# Side-chain edits in a minibinder against a bacterial acetyltransferase

Target, a bacterial acetyltransferase: MFGIMNGEELITYAGVCVQTNLYHKRHLYVFDLVSDEKYRSMGYGKMMLEYLDDYAKMCMCKNIVLSSNVEREKAHEFYENHGFERKSFIFLKPVS

Starting minibinder: SEFRRALAALLRYFGKLIREHGASPEQIKIYREMKRRFDKAVKDGKIREFAKTAFKKLNDAIAKLAKAKGLPYLFINMNVNQ

Here is the predicted structure of the unmutated complex.
């Protein structure tokens, strides 16, 4: 779990784990990526992605993998500008 | 192990802060001690035992240095109790 702080204030938080599967091989999965709205456009998102890239390399990962809701167009642009590609859909089925 | 790699990343970051922004003699001593303990834990195969206290000590030391310099700072937490 990675975080960037300013004093006592949390700017960005990333929950990550190393996984292996046939499709993405050994990869760093980012299951949470949360940013404080007031710190947007200040370069901290890029700072976090750079730390995660270095960590993925240290862990011998082939890929970094995340998902983002379809309506989050600004987030999608941010990821694509930082080397991510759109690869697949996530399908949700409620269990009841 | 993931503990080894995460602690190595945190130590690398602490060392980077010291080199780029300076630190007090006490802060440099903490860095050197934690690096020495990390290297020994790797050699002895005792990373998990070291990790139980090392994340907090390193995160606290990094936070103290960065706050004194008015800098944003990285922290890394891992669940060692599993």
């Amino acid at each position: 779990m990675f975080g960037i702080m300013n004093g006592e204030e949390l700017i960005t938080y990333a929950g990550v784990c190393v996984q292996t599967n046939l499709y993405h091989k050994r990869h760093l999965y980012v299951f949470d990526l949360v940013s404080d709205e007031k710190y947007r456009s200040m370069g901290y998102g890029k700072m976090m992605l750079e730390y995660l890239d270095d960590y993925a390399k240290m862990c011998m990962c082939k890929n970094i993998v995340l998902s983002s809701n379809v309506e989050r167009e600004k987030a999608h642009e941010f990821y694509e500008n930082h080397g991510f590609e759109r690869k697949s859909f996530i399908f949700l089925k409620p269990v009841s | 192990s993931e503990f080894r790699r995460a602690l190595a990343a945190l130590l690398r970051y602490f060392g980077k802060l010291i080199r780029e922004h300076g630190a007090s003699p006490e802060q440099i001593k903490i860095y050197r001690e934690m690096k020495r303990r990390f290297d020994k834990a790797v050699k002895d195969g005792k990373i998990r035992e070291f990790a139980k206290t090392a994340f907090k000590k390193l995160n606290d030391a990094i936070a103290k240095l960065a706050k004194a310099k008015g800098l944003p700072y990285l922290f890394i937490n891992m669940n060692v109790n599993q």

All structures and binding outcomes described here were predicted by computation, and none was measured in an experiment.

## 1. Ala6Glu and Tyr73Pro

The binder edits Ala6Glu and Tyr73Pro together ranked far worse than the starting design. Ala6, in the first helix, had grazed target Tyr55. Tyr73, in the binder's strand, had lain against target Met5 and Gly7 and hydrogen-bonded to the backbone of each. The variant could not be placed reliably on the target. Proline lacks a backbone NH and may have disrupted strand pairing, although the glutamate could also have contributed.

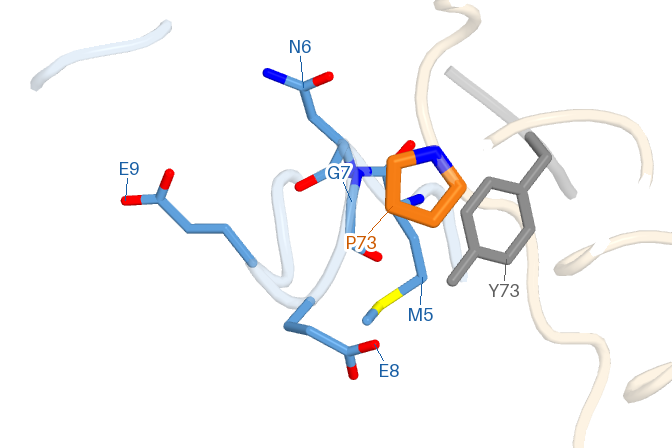
Tyr73Pro overlaid on the earlier pose, with the old side chain gray, the new one orange, and target residues including Met5 and Gly7 blue. The close-ups each come from a single predicted structure, whose polar contacts are dashed; the text follows the consensus of the predictions, so the two can differ.

## 2. Arg5Ala

Arg5Ala ranked better than the start and was carried forward. In the first helix, arginine had touched target Cys59 and hydrogen-bonded to the backbone of target Met58, but it also sat near the target's positively charged Arg26. Alanine instead nestled against target Tyr55 and Met58. Relief of charge repulsion probably outweighed the lost hydrogen bond.

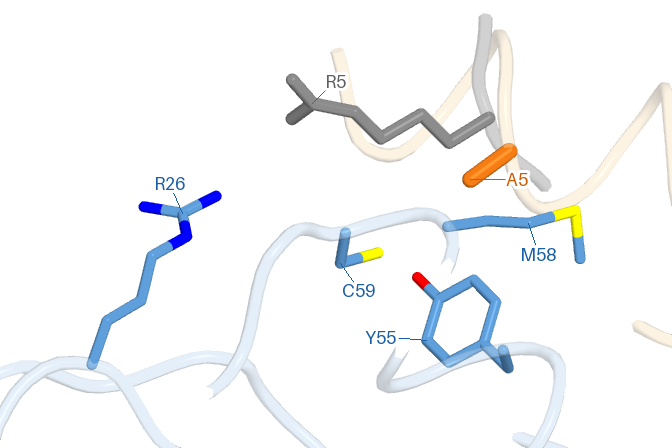
Arg5Ala with target Arg26, Tyr55, Met58 and Cys59.

## 3. Glu2Asp and Phe75Tyr

Predicted binding was weaker with Glu2Asp and Phe75Tyr than for the best design so far. In the first helix, either acid at position 2 touched target Val18. On the strand, Tyr75 kept the backbone hydrogen bond to target Gly3 but lost phenylalanine's contacts with target Met5 and Leu10. A hydroxyl may suit that nonpolar patch poorly, though neither edit was tested alone.

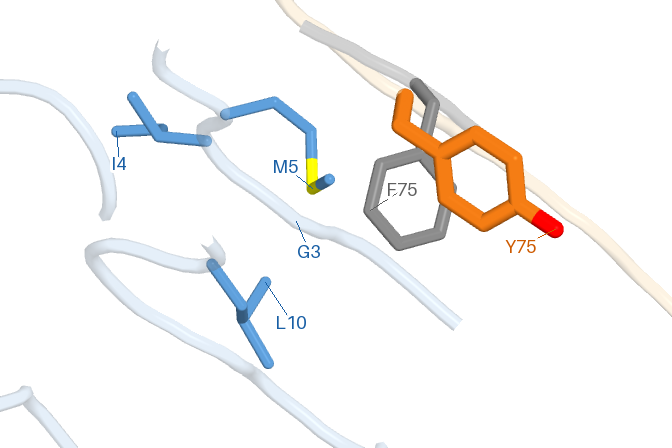
Phe75Tyr beside target Gly3, Met5 and Leu10.

## 4. Ala5Lys

Ala5Lys was computed to be highly unfavorable. Lysine gave up alanine's contact with target Tyr55 and behaved much as arginine had, reaching target Cys59, bonding to the backbone of target Met58 and approaching target Arg26. Both positive residues thus ranked below alanine, supporting the inference that like charges repelled here.

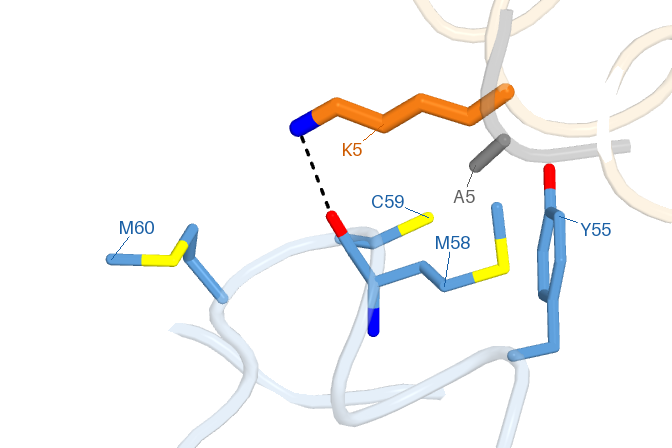
Ala5Lys among target Tyr55, Met58 and Cys59.

## 5. Phe75Ser

Phe75Ser was predicted to be harmless, ranking about level with the best design so far, and was not kept. Serine preserved the backbone hydrogen bond to target Gly3 while shedding the ring's packing against target Gly3, Met5 and Leu10. The backbone therefore seemed to matter more than the ring, making lost packing alone a poor explanation for variant 3.

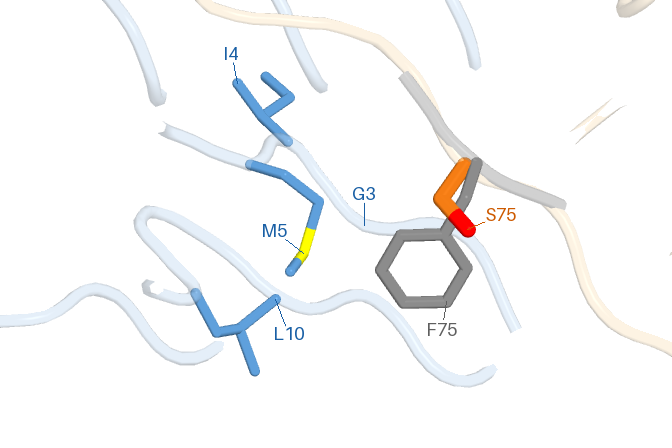
Phe75Ser with target Gly3, Ile4, Met5 and Leu10.

## 6. Tyr73Met

With Tyr73Met, predicted binding was much weaker. Tyrosine's packing and hydrogen bonds at target Met5 and Gly7 gave way to a complex too uncertain to interpret. Methionine can form ordinary strand hydrogen bonds, so this single edit suggested a need for the tyrosine side chain itself, perhaps its flat ring, its hydroxyl or both.

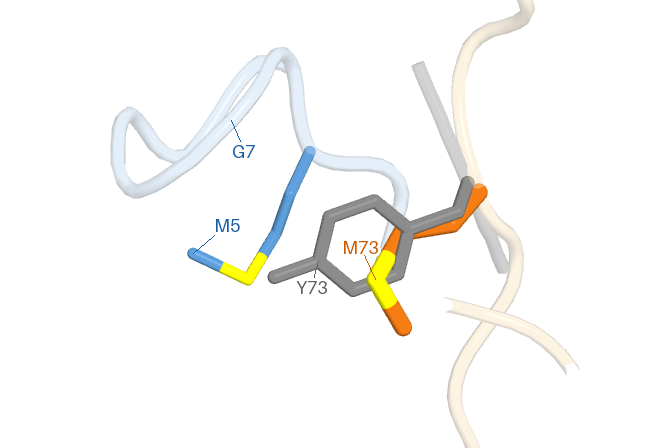
Tyr73Met next to target Met5 and Gly7.

## 7. Tyr13Leu and Lys67Tyr

The pair Tyr13Leu and Lys67Tyr ranked far worse. In the first helix, Leu13 only brushed target Tyr51, against which tyrosine had rested. In the third helix, Tyr67 still touched target Gly7 but lost lysine's salt bridge to target Glu8. Binder Tyr73 also lost its packing against target Gly7, while binder Leu74 gained contact with target Phe2. The missing charge pair was a plausible cost, but its effect was not isolated.

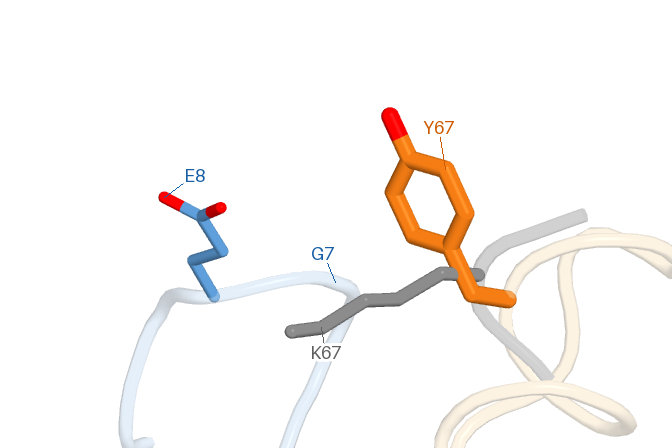
Lys67Tyr near target Gly7 and Glu8.

## 8. Pro72Leu

Pro72Leu was predicted to be harmful. Proline, in the loop before the binder's strand, had leaned on target Tyr44. Leucine kept that contact and added target Asn6 and Ile11, while binder Asn77 stopped packing against target Met1. Proline's rigid ring may have helped position the strand in a way that extra contacts could not replace.

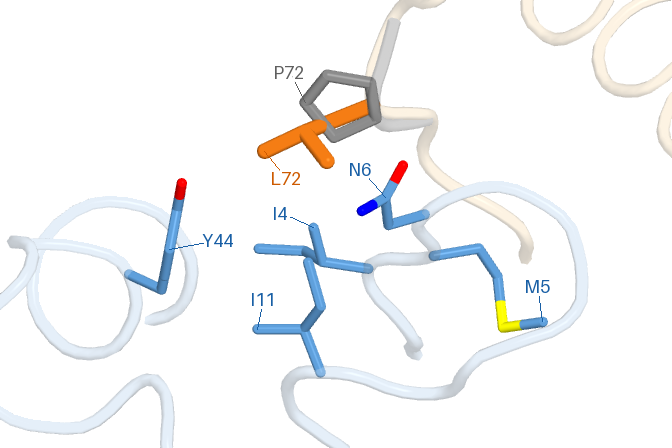
Pro72Leu with target Asn6, Ile11 and Tyr44.

## 9. Leu74Asn

Leu74Asn made predicted binding much weaker. This strand leucine had sat against target Tyr51, and no dependable bound arrangement emerged without it. Asparagine is similar in size but polar, which suggested that the position needed a hydrophobic side chain.

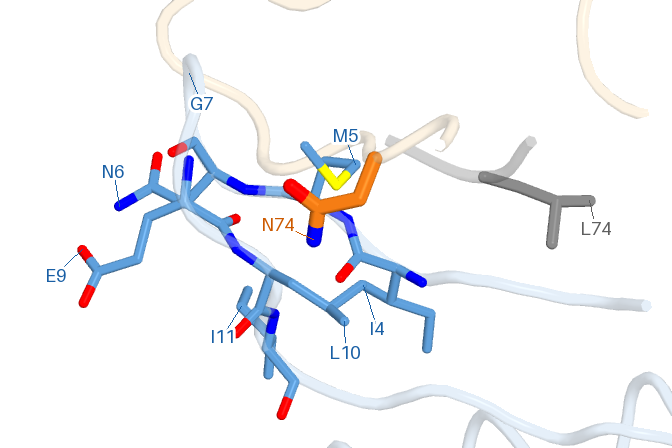
Leu74Asn superimposed on the earlier pose, with target Ile4, Met5, Leu10 and their neighbors.

## 10. Glu2Ile and Ala6Trp

Combining Glu2Ile with Ala6Trp was computed to be very unfavorable. Binder Glu2 had contacted target Val18, and binder Ala6 had just reached target Tyr55. The variant's placement was too uncertain to assign new contacts. Tryptophan may have been too bulky for this face of the helix, but a cost from isoleucine could not be excluded.

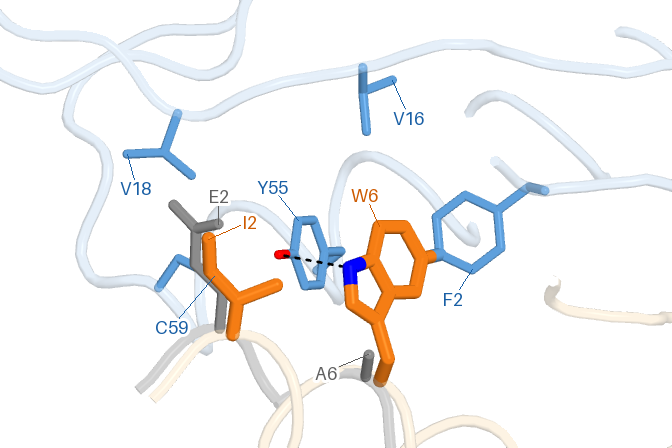
Ala6Trp and Glu2Ile with target Phe2, Val18 and Tyr55.

## 11. Arg12Glu and Ile76Lys

The variant carrying Arg12Glu and Ile76Lys ranked far worse. Arg12, in the first helix, had skimmed target Met58, while Ile76, in the strand, had pressed against target Phe2. No convincing complex was obtained. Either edit could have been responsible, since lysine brought charge to a hydrophobic contact and glutamate might have been repelled by target Asp54.

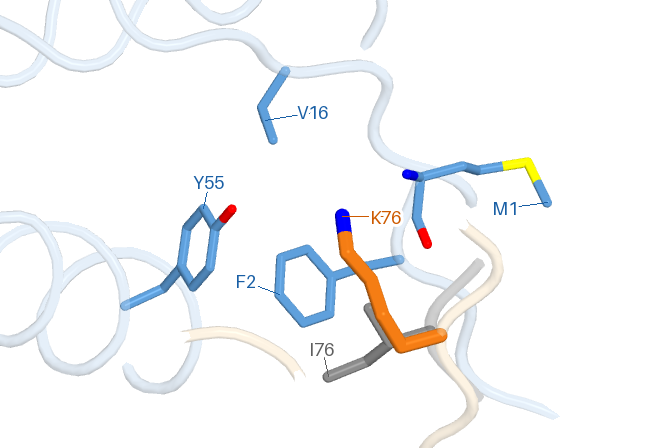
Ile76Lys with target Met1, Phe2, Val16 and Tyr55.

## 12. Ala5Tyr and Pro72Trp

Ala5Tyr with Pro72Trp was predicted to be very harmful. Binder Tyr5 kept contact with target Tyr55 but exchanged target Met58 for Cys59. Binder Trp72 added target Asn6 and Ile11 to the contact with Tyr44, as leucine had. Binder Ala6 and Ala9 also gained packing, so added contact evidently did not ensure a better rank. Crowding at the helix or a loosened loop might have explained the result.

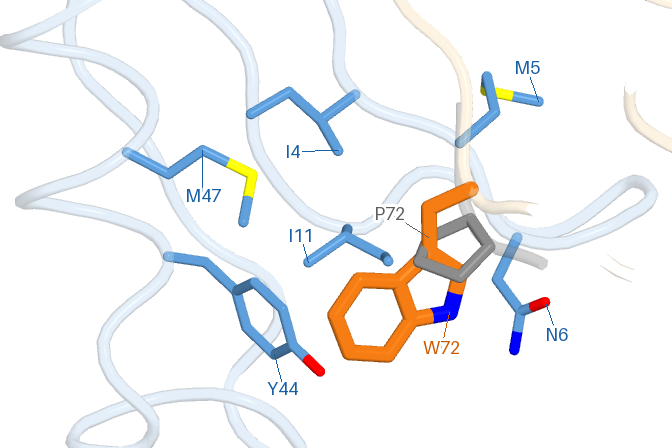
Pro72Trp amid target Asn6, Ile11, Tyr44 and Met47.

## 13. Leu74Lys

Predicted binding was far weaker after Leu74Lys. Where leucine had met the ring of target Tyr51, the lysine variant gave no trustworthy contacts. Burying a charge means stripping water from it, and this result agreed with the asparagine variant in pointing to a nonpolar site.

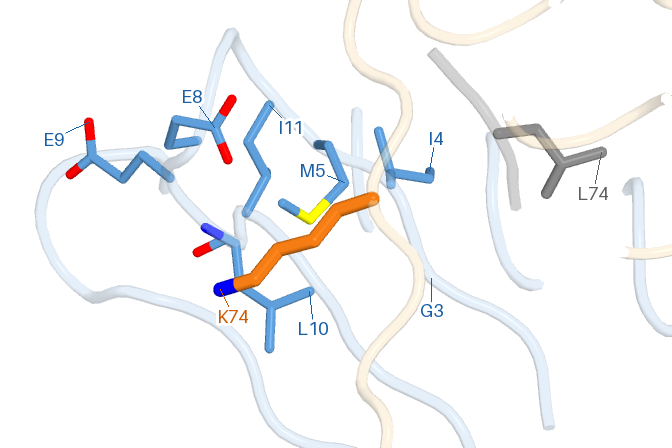
Leu74Lys laid over the earlier pose, with target residues including Gly3, Ile4 and Met5.

## 14. Tyr73Ser and Phe75Val

Together, Tyr73Ser and Phe75Val ranked far worse. Both strand positions kept their backbone pairing, with target Met5 and Gly3 respectively, but lost their packing, and the hydrogen bond to target Gly7 disappeared. Binder Lys67 let go of target Gly7 and Glu8, although binder Arg12 gained a salt bridge to target Asp54. Given the earlier single edits at these positions, losing Tyr73 was the likelier cause.

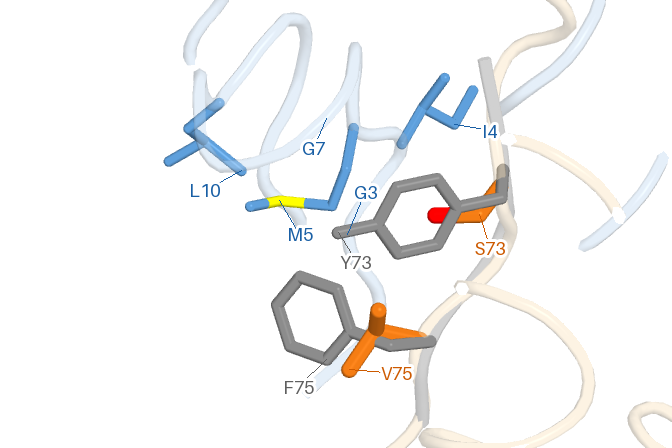
Phe75Val and Tyr73Ser along target Gly3, Met5, Gly7 and Leu10.

## 15. Glu2Asp and Ala6Leu

Glu2Asp plus Ala6Leu was computed to be strongly unfavorable. Binder Leu6 reached further than alanine, lying against target Phe2 and Tyr55, while binder Asp2 made only glancing contact with target Val18, Tyr55 and Cys59. The salt bridge from binder Arg12 to target Asp54 appeared again. Leucine may have shifted the helix, but Glu2Asp also occurred in variant 3 and could have carried its own cost.

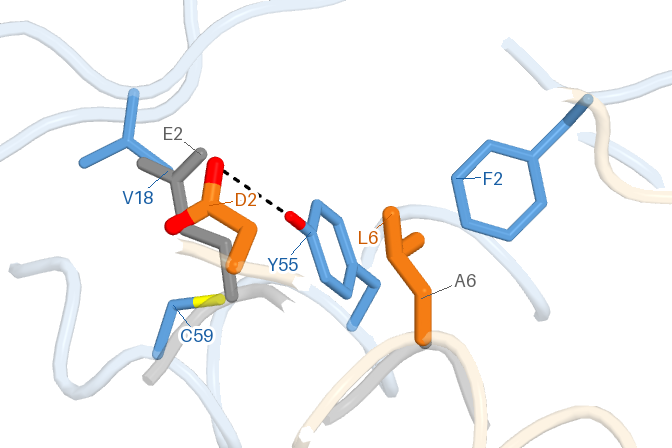
Glu2Asp and Ala6Leu facing target Phe2, Val18, Tyr55 and Cys59.

## 16. Arg12Met and Ala63Gly

Arg12Met and Ala63Gly jointly ranked worse. Methionine made fuller contact with target Met58 than arginine had, whereas position 63, in the third helix, had no persistent target contact before or after. Packing was lost between binder Tyr73 and target Gly7, and between binder Asn77 and target Met1. Glycine may have destabilized its helix, or the arginine's charge may have been useful.

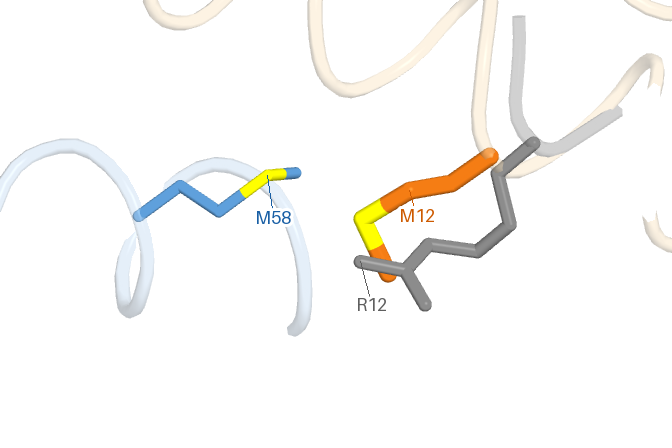
Arg12Met beside target Met58.

## 17. Ala9Leu and Tyr13Val

Ala9Leu and Tyr13Val made predicted binding much stronger, and both joined Arg5Ala in the best design so far. In the first helix, Ala9 had scarcely reached target Met58, whereas leucine spanned target Tyr51 and Met58. Binder Val13 maintained the contact with target Tyr51. Binder Arg12 formed a salt bridge to target Asp54 and binder Leu74 met target Phe2, though binder Asn77 lost its packing against target Met1.

Positions 9 and 13 lay about one helical turn apart, so enlarging one while shrinking the other may have improved the fit to this hydrophobic surface. Neither edit could be credited alone.

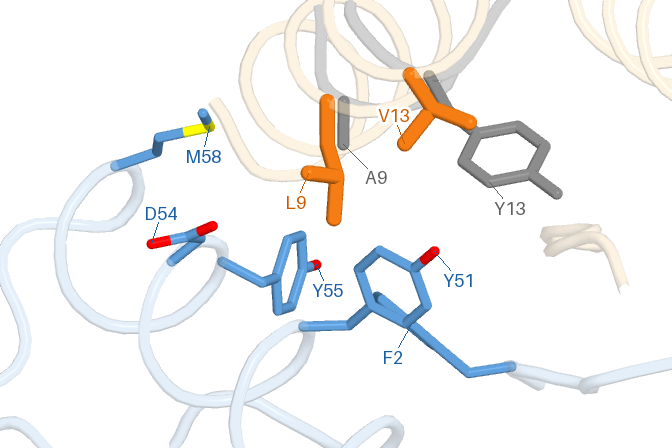
Ala9Leu and Tyr13Val with target Phe2, Tyr51, Asp54 and Met58.

## 18. Leu74Lys

Repeated on the new best design so far, Leu74Lys was again predicted to be very harmful. Leucine had now been touching both target Phe2 and Tyr51, and the lysine variant once more lacked a reliable placement. The edited helix apparently could not compensate for a charge beside these aromatic rings.

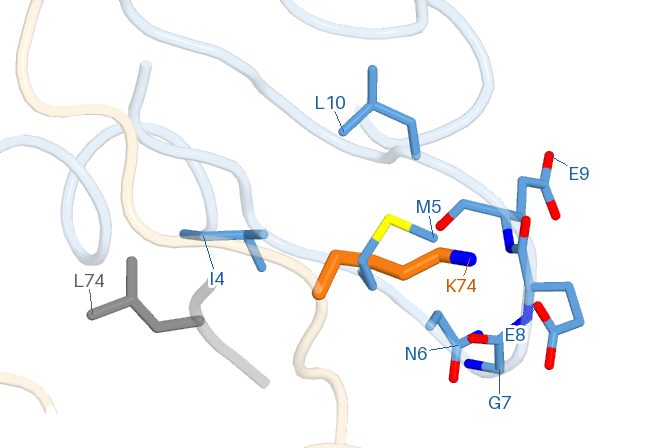
Leu74Lys mapped onto the earlier pose, with target Ile4 through Leu10.

## 19. Ala6Thr

Ala6Thr ranked worse. Alanine's light touch on target Tyr55 became fuller contact with target Phe2 and Tyr55, and binder Leu9 also reached target Phe2. These gains did not explain the decline. Threonine's extra bulk, polarity or lower helix propensity might have done so, and every other variant with a larger residue here had also ranked lower.

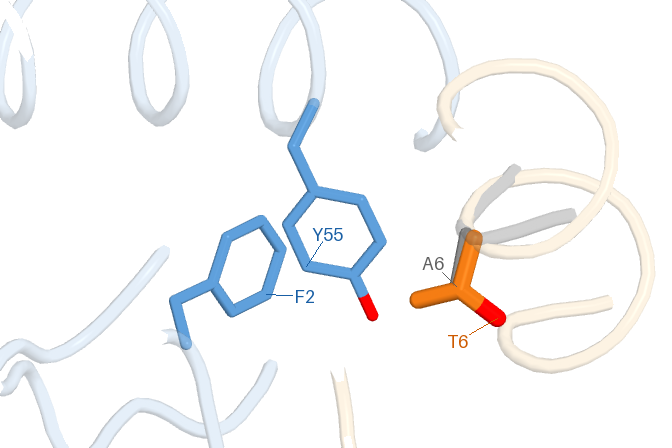
Ala6Thr next to target Phe2 and Tyr55.

## The best design and what the target wants

Variant 17 was the best overall. It carried Arg5Ala, Ala9Leu and Tyr13Val, ranked far better than the start, and had a confidently predicted interface.

Final minibinder: SEFRAALALLLRVFGKLIREHGASPEQIKIYREMKRRFDKAVKDGKIREFAKTAFKKLNDAIAKLAKAKGLPYLFINMNVNQ

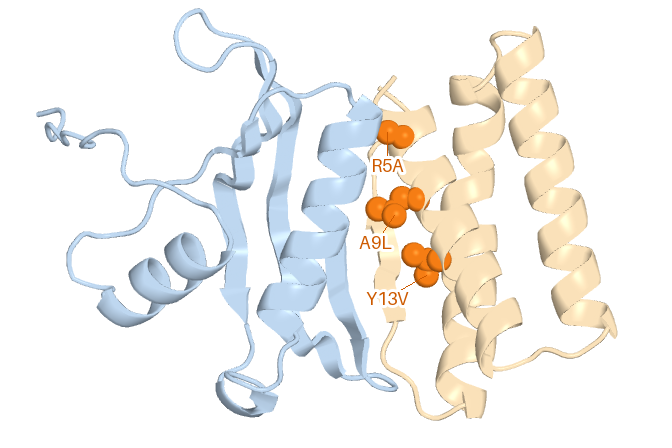
The whole final complex, with the target pale blue, the binder pale orange and side chains that differ from the start as orange spheres.

The predictions favored a binder strand whose Tyr73, Phe75 and Asn77 paired through the backbone with target Met5, Gly3 and Met1. Single edits argued most clearly for tyrosine at binder position 73 and for hydrophobic leucine at 74, against target Phe2 and Tyr51. Position 75 tolerated serine, while proline was preferred to leucine at 72.

On the binder's first helix, the predictions favored small alanines at 5 and 6, and the aliphatic pair Leu9 and Val13 over the surface formed by target Tyr51 and Met58. The best design also held salt bridges from binder Arg12 and Lys67 to target Asp54 and Glu8, and contacts from binder Glu2 and Ile76 to target Val18 and Phe2, although these four positions were changed only in paired edits.

The predictions disfavored positive charge at binder position 5 near target Arg26, larger residues at 6, replacement of Tyr73, and polar or charged side chains at 74.